Engineer: The target is a fungal glutaredoxin domain-containing protein: MSAAKTKAQTLINENGVVVFSKSYCPYCTATKSTLKDAGAKFTVLELNEIVDDGPAIQNALVEISNQRTVPNVFIQGKHIGGNSDLQAKKAQLPALLKEAGAL

The starting nanobody, numbered sequentially rather than by an antibody scheme, is: QVQLQESGGGLVQAGSSLRLACAATGSTSGIDAMGWYRQAPGKQRGMVAIILRDGSTFYADSVKGRFTISRDNAKNTVYLQMNSLKPEDTATYYCHANEVDLETESFSLDDYWGQGTQVTVSS

The two are predicted to dock like this:
């Protein structure tokens, strides 16, 4: 397992909510706003701001989630998907966040 | 495999207008999002305006009402009309292109950037 894949998987496993993001992506901004409005504690990794291992982490996320895009959202270690996938779960989000210990 | 060429930058006085253009060439059939980002010295590159193939637009709050993005899909060219320019608009403006997964509302990890064009607004 690569160092980048270990780092990505550790973030996913050790945080209730993780958003892999690019700071210039409007869908990433919408995802972060939805989580913030729900009162979530969430971890953000801005892939475009990681100089050393950003590209390696991006490749690892494809292996972990089969998603080649951002935002890439995980709750309680489970892959949620992109912005529309999170929005589709908006009604369940309070319960999901509570179970993840992310309120 | 996509090349982006910006034009239209320059030095202008506050209150003036400029029009930026960005032409995409190469393997452009997958490009859904085109737009403009800017970076001032000591700051991170930030979104200015984005337009999708279907005409949907996104604007930074700081430029709403002053800047207008438009797109000519036949020419694979995006334009940024910048009106009522302020000194704080001074930056290098970069054209950006990306594939979009509209179903999941997400941007591809692979994206394309131009080399940038300087816009300088003096008071």
């Amino acid at each position: 397992m690569s160092a980048a894949k270990t780092k990505a998987q550790t973030l996913i496993n050790e945080n209730g909510v993780v958003v892999f993001s690019k700071s210039y992506c409007p869908y990433c901004t919408a995802t972060k706003s939805t989580l913030k409005d729900a009162g979530a504690k969430f971890t953000v990794l801005e892939l475009n701001e990681i100089v050393d291992d950003g590209p390696a982490i991006q490749n690892a996320l494809v292996e972990i989630s089969n998603q080649r895009t951002v935002p890439n959202v995980f709750i309680q270690g489970k892959h949620i998907g992109g912005n529309s996938d999170l929005q589709a779960k908006k009604a369940q989000l309070p319960a999901l966040l509570k179970e993840a210990g992310a309120l | 495999q996509v090349q982006l060429q910006e034009s239209g930058g320059g030095l202008v006085q506050a209150g003036s207008s400029l029009r930026l253009a960005c032409a995409a060439t190469g393997s452009t059939s997958g490009i859904d999002a085109m737009g403009w980002y800017r970076q001032a010295p000591g700051k991170q590159r930030g979104m200015v305006a984005i337009i999708l193939r279907d005409g949907s637009t996104f604007y930074a709050d700081s430029v709403k009402g002053r800047f207008t993005i438009s797109r000519d899909n036949a020419k694979n060219t995006v334009y940024l009309q910048m009106n009522s320019l302020k000194p704080e608009d001074t930056a290098t403006y970069y054209c950006h292109a990306n594939e979009v997964d509209l179903e999941t509302e997400s941007f591809s990890l692979d994206d394309y950037w131009g080399q940038g064009t300087q816009v300088t607004v003096s008071s």

How does it sit?

Analyst: Every structure and binding outcome here is computed, not measured. CDR3 makes most of the contacts. Its Phe107 lies against target Cys25, Pro26 and Tyr27, and its Leu109 against target Gln58, Arg68 and Thr69. Their backbones hydrogen-bond to target Val70 and Arg68, respectively. Binder Asp111 forms a salt bridge with target Lys22, while CDR2 meets target Pro26 and the framework meets target Tyr24.

Engineer: Does binding get worse or better with Leu109 to Val and Asp111 to Gln?

Analyst: Far worse, by prediction. The shorter valine loses target Thr69 and the backbone bond to Lys22. Neutral glutamine gives up the salt bridge to that lysine and the hydrogen bond to target Tyr24. The binder shifts, and either change could be responsible.

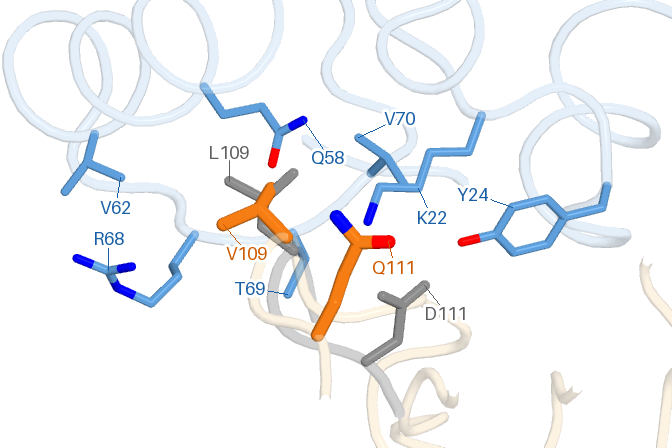
Leu109 to Val and Asp111 to Gln near target Lys22, Tyr24 and Arg68, with old side chains gray, new ones orange and target residues blue. The close-ups each come from a single predicted structure, whose polar contacts are dashed; the discussion ignores those that don't recur across predictions.

Engineer: How do Glu105 to Met and Ser106 to Leu change binding?

Analyst: They are predicted to erode it severely, leaving no reliable placement. Glu105 hydrogen-bonds to target Asn83 and Ser106 to target Thr69; hydrophobic side chains probably cannot replace those polar links.

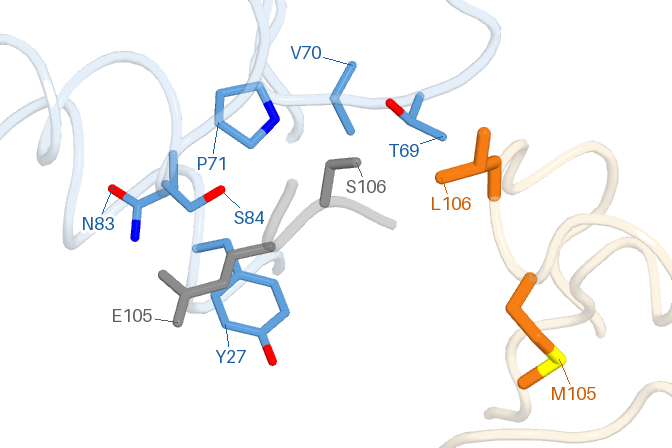
Glu105 to Met and Ser106 to Leu, laid onto the earlier pose near target Thr69 and Asn83.

Engineer: Should Phe58 to His with Phe107 to Tyr be avoided?

Analyst: No, predicted binding improves, and this candidate becomes the running best. The binder shifts: position 58 moves from target Pro26 and Tyr27 to Tyr24, while Tyr107 keeps the old contacts and adds Tyr24. Binder Ala33 and Ile50 also reach that ring as binder Tyr37 leaves it. The regrouping may explain the gain, but neither change is tested alone.

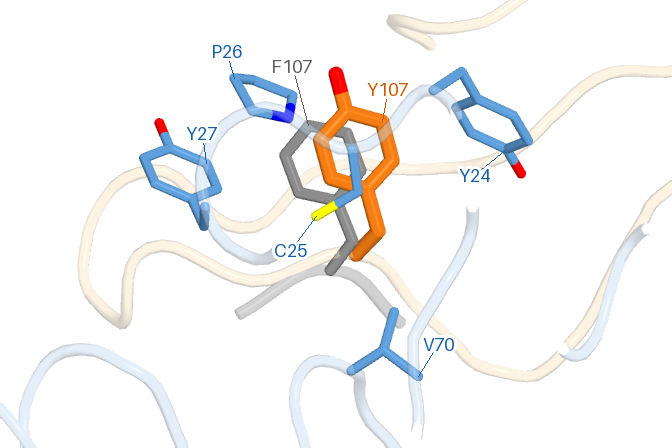
Phe107 to Tyr beside target Tyr24, Cys25, Pro26 and Tyr27.

Engineer: Is Ile50 to Leu with Asn98 to Asp a gain or a loss?

Analyst: A predicted loss. Both positions still touch target Tyr24, and Asp98 turns a hydrogen bond with target Lys22 into a salt bridge. However, binder Leu109 loses its backbone bond to that lysine, so the new charge may compete with existing partners.

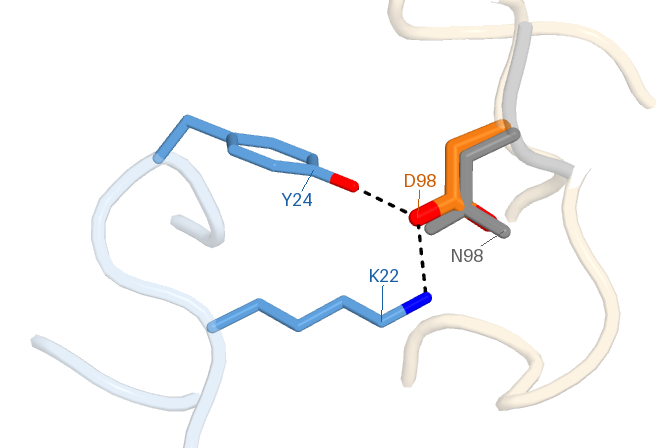
Asn98 to Asp beside target Lys22 and Tyr24.

Engineer: Before I order Thr104 to Ile with Asp111 to Glu, does it hurt binding?

Analyst: Yes, predicted binding suffers badly. Position 104 only grazes the target either way, and Glu111 keeps the salt bridge to target Lys22. Binder Gln44 loses target Val51, but the contacts hardly explain so large a drop.

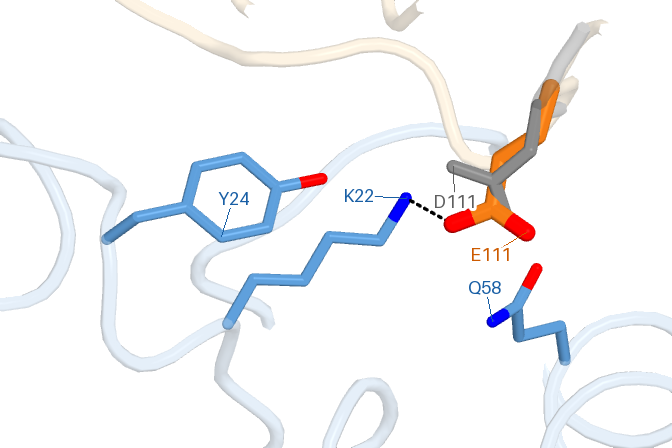
Asp111 to Glu near target Lys22, Tyr24 and Gln58.

Engineer: What do Leu52 to Ile, Ser106 to Ile and Leu109 to Gly do to complex formation?

Analyst: It is predicted to be strongly disfavoured, with no dependable pose. Glycine removes the side chain resting on target Gln58, Arg68 and Thr69 and may loosen the loop. The branched isoleucines could also fit poorly at target Pro26 and Thr69.

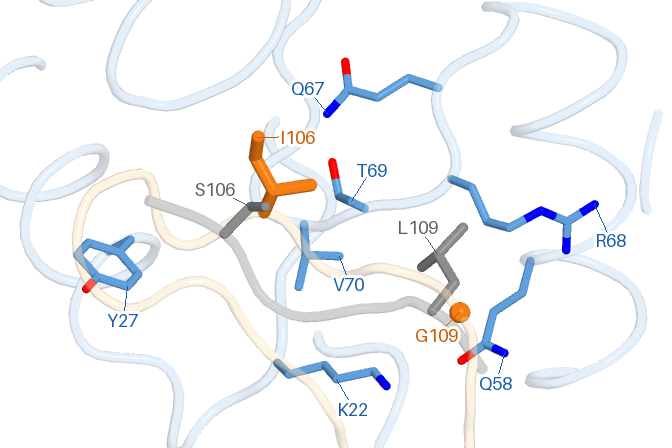
Leu109 to Gly and Ser106 to Ile, laid onto the earlier pose near target Gln58, Arg68 and Thr69.

Engineer: Is binding worse or better with Leu52 to Ala, Glu105 to Gly and Asp110 to Arg?

Analyst: Much worse, most likely; the prediction finds no convincing arrangement. The first two trim side chains that touch target Pro26 and Tyr27. The third replaces the acid paired with target Arg68 with a like charge, which should repel.

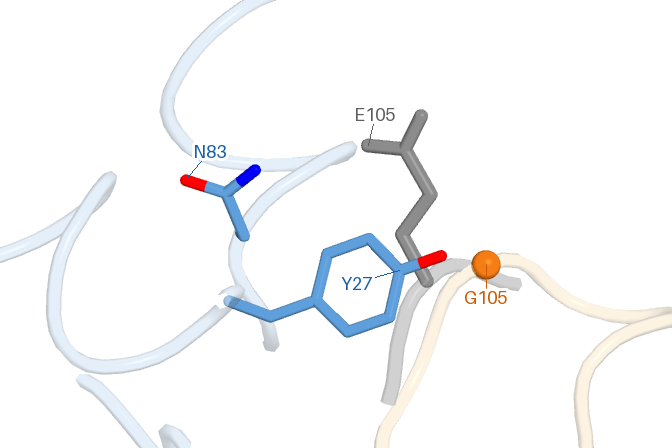
Glu105 to Gly near target Tyr27 and Asn83.

Engineer: Briefly, what is the effect of Tyr107 to Val and Leu109 to Gln?

Analyst: Modelled binding erodes sharply, and the placement becomes uncertain. Valine is probably too small to span target Tyr24 through Tyr27 as the ring does, and glutamine puts a polar amide where leucine lies against target Gln58, Arg68 and Thr69.

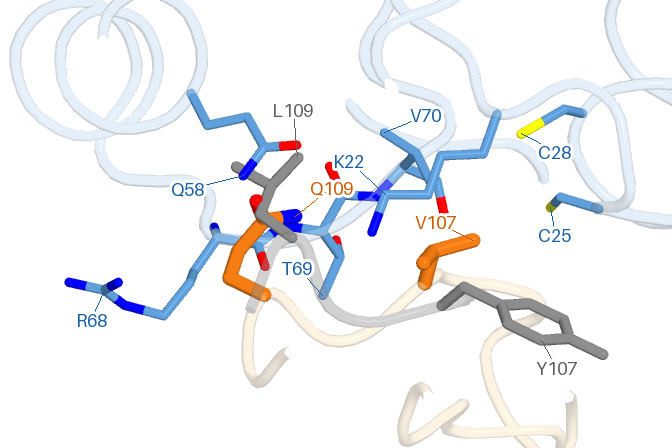
Tyr107 to Val and Leu109 to Gln, laid onto the earlier pose near target Cys25, Gln58 and Arg68.

Engineer: Should I avoid Thr104 to Ile with Tyr107 to Lys?

Analyst: Yes, predicted binding drops steeply, without a trustworthy pose. A flexible, charged lysine seems a poor substitute for a ring on the largely nonpolar patch around target Pro26. Still, Ile104 now appears in two losing candidates and may share the blame.

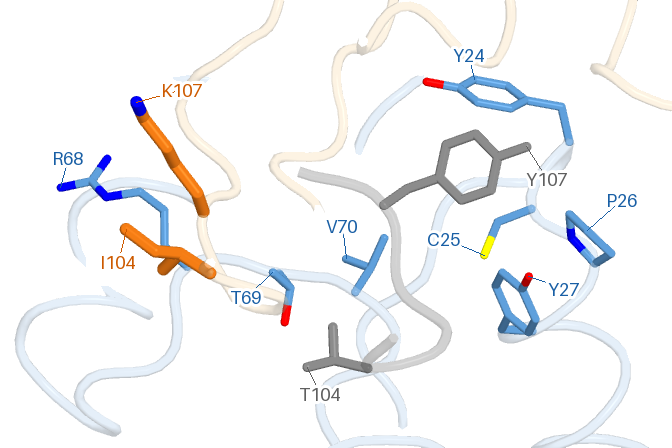
Thr104 to Ile and Tyr107 to Lys, laid onto the earlier pose near target Tyr24, Pro26 and Tyr27.

Engineer: Are Ser29 to Phe, Leu102 to Arg and Leu109 to Met together a gain or a loss?

Analyst: A predicted gain, and all three enter the running best. Position 29 has no lasting target contact and 102 only brushes target Tyr27, before and after. Met109 keeps leucine's contacts and adds target Leu61 and Val70. Its longer, flexible, hydrophobic side chain is the likeliest cause, though it is not isolated.

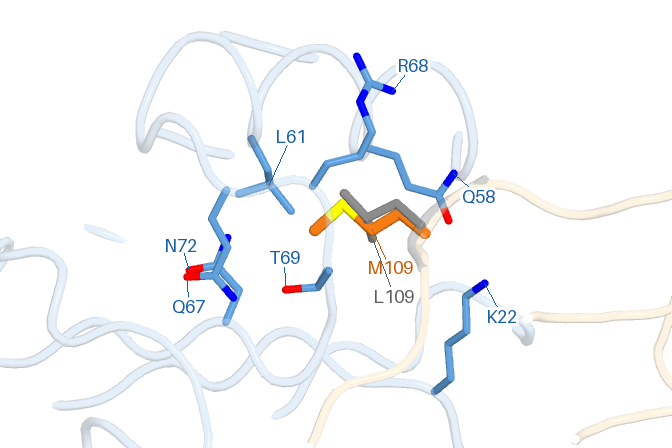
Leu109 to Met among target Gln58, Leu61, Arg68 and Thr69.

Engineer: Would ordering Val100 to Arg, Ser106 to Thr and Asp111 to Gly cost me binding?

Analyst: Yes, a great deal in the prediction, and the binder sits differently. Position 100 loses its faint touch on target Tyr27, position 106 leaves target Thr69, and glycine cannot pair with target Lys22. Losing that salt bridge plausibly contributes.

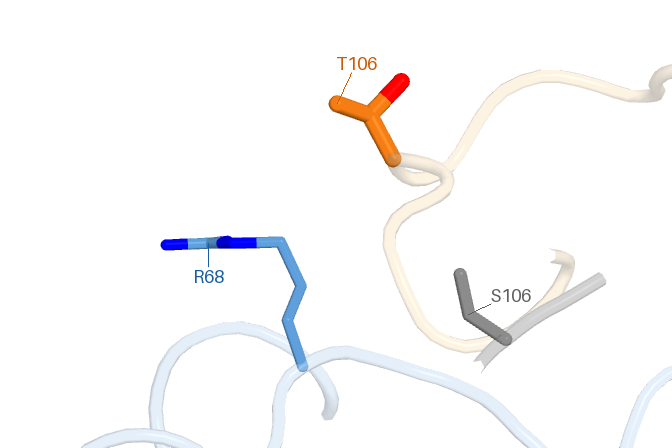
Ser106 to Thr near target Arg68, with the old binder laid onto the new pose.

Engineer: What is the outlook for the complex with Thr104 to Asn and Tyr107 to Phe?

Analyst: Its formation is predicted to be favoured, making this the running best. Asn104 gains a backbone hydrogen bond with target Ser84. The restored Phe107 keeps all of tyrosine's contacts, so the hydroxyl appears dispensable. Binder Gln44 also bonds to target Asp52, and Met109 reaches target Leu47. The two changes' shares cannot be separated.

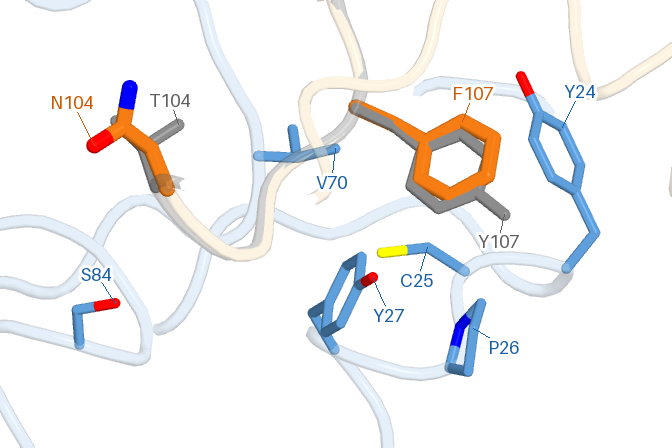
Thr104 to Asn and Tyr107 to Phe near target Tyr24, Pro26, Tyr27 and Ser84.

Engineer: Do Phe107 to Leu, Ser108 to Asn and Asp111 to Lys make binding worse or better?

Analyst: Far worse, as modelled. The binder adopts another pose in which none of the three holds a contact. The ring over target Pro26 is gone, as are the backbone bond from 108 and the salt bridge from 111 to target Lys22, which Lys111 would probably repel.

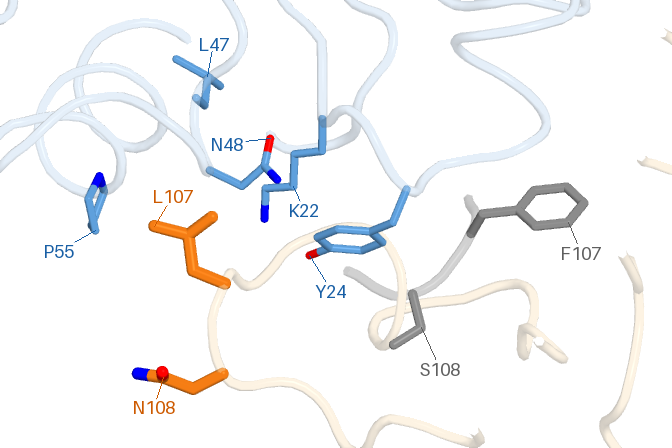
Phe107 to Leu and Ser108 to Asn near target Lys22, Tyr24 and Leu47, with the old binder laid onto the new pose.

Engineer: How is binding affected by Ser106 to Arg and Asp110 to Leu?

Analyst: It is expected to weaken. In a different pose, Arg106 gains a salt bridge with target Asp85 and backbone bonds with target Arg68 and Thr69. Leu110, though, loses the salt bridge to Arg68 and comes away from the target. The new contacts apparently do not compensate.

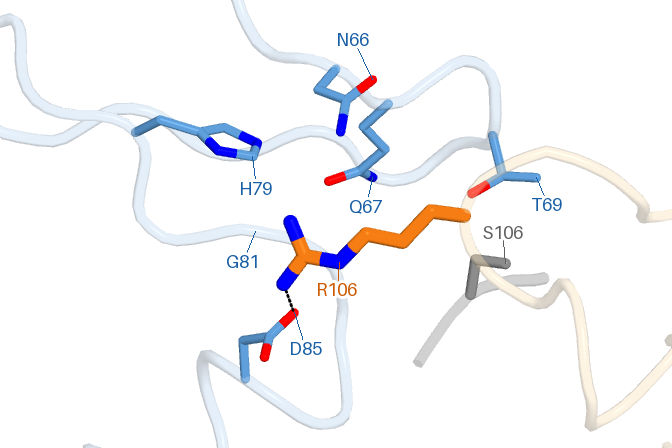
Ser106 to Arg near target Gln67, Thr69 and Asp85, with the old binder laid onto the new pose.

Engineer: Is Ala33 to Trp with His58 to Thr something to avoid?

Analyst: Yes, computed binding falls a long way, and no pose is well supported. Both original residues lie against target Tyr24. Tryptophan may crowd it, while threonine removes a neighbouring ring.

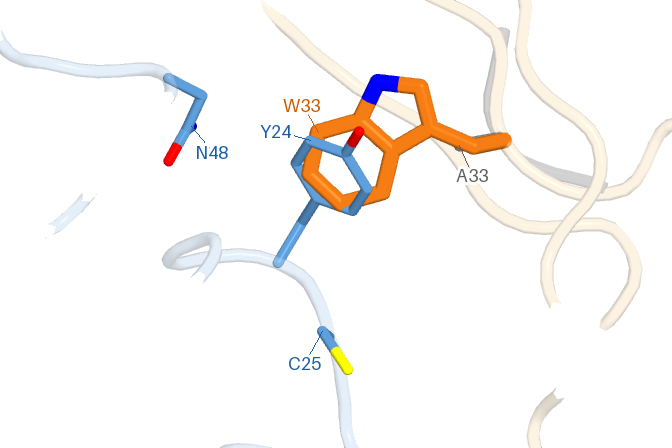
Ala33 to Trp, laid onto the earlier pose near target Tyr24, Cys25 and Asn48.

Engineer: Gain or loss for Leu52 to Phe, Glu105 to Tyr and Asp110 to Asn?

Analyst: A large predicted loss, with the binder's position unresolved. Bulkier rings may not fit against target Pro26 and Tyr27, Glu105's bond to target Asn83 is put at risk, and asparagine lacks the charge to pair with target Arg68.

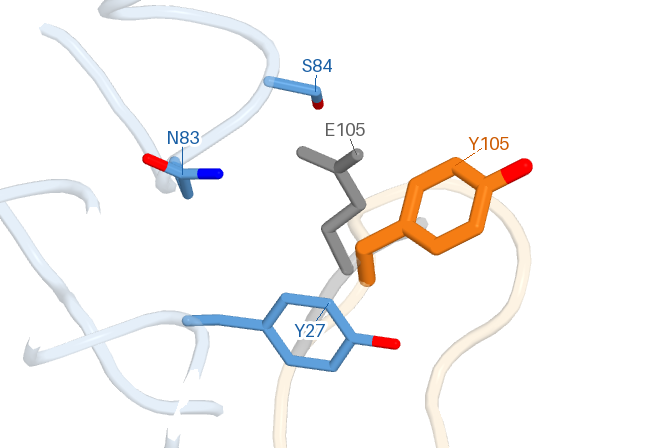
Glu105 to Tyr near target Tyr27, Asn83 and Ser84.

Engineer: Which design is best overall?

Analyst: The one carrying Ser29 to Phe, Phe58 to His, Leu102 to Arg, Thr104 to Asn and Leu109 to Met, with Phe107 as at the start. It is predicted to bind far better than the starting design, through a confidently modelled interface.

Its sequence is: QVQLQESGGGLVQAGSSLRLACAATGSTFGIDAMGWYRQAPGKQRGMVAIILRDGSTHYADSVKGRFTISRDNAKNTVYLQMNSLKPEDTATYYCHANEVDRENESFSMDDYWGQGTQVTVSS

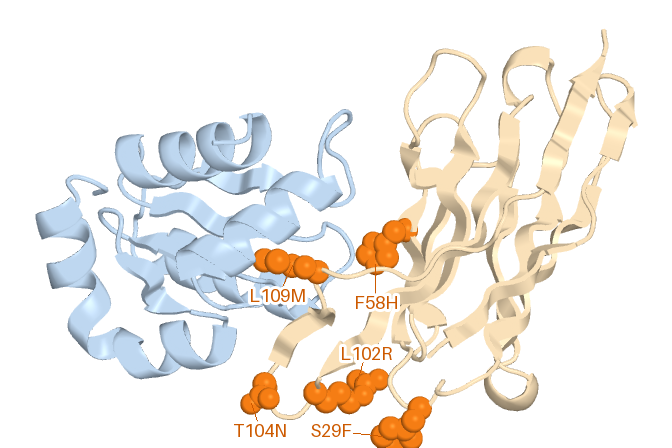
The final complex, with the target pale blue, the binder pale orange and side chains differing from the start as orange spheres.

Engineer: So what does this target want from a binder?

Analyst: The predictions favor a CDR3 that hydrogen-bonds to the target's backbone at Arg68 and Val70 and presents two anchors. One is an aromatic ring at binder 107, covering target Tyr24 through Tyr27. The other is a long hydrophobic side chain at 109, with methionine reaching target Leu47, Leu61 and Val70.

Around these, they favor aspartates at binder 110 and 111, facing target Arg68 and Lys22, plus Glu105 toward target Asn83 and a small Ser106 against target Thr69. Binder Ala33, Ile50, His58 and Asn98 surround target Tyr24, while Leu52 rests on target Pro26.

They disfavor shrinking either anchor or making it charged or polar, removing those acids, and adding bulk at 33 or 106. Extra salt bridges do not guarantee a gain. Since every candidate combines changes, each single-position preference remains an inference.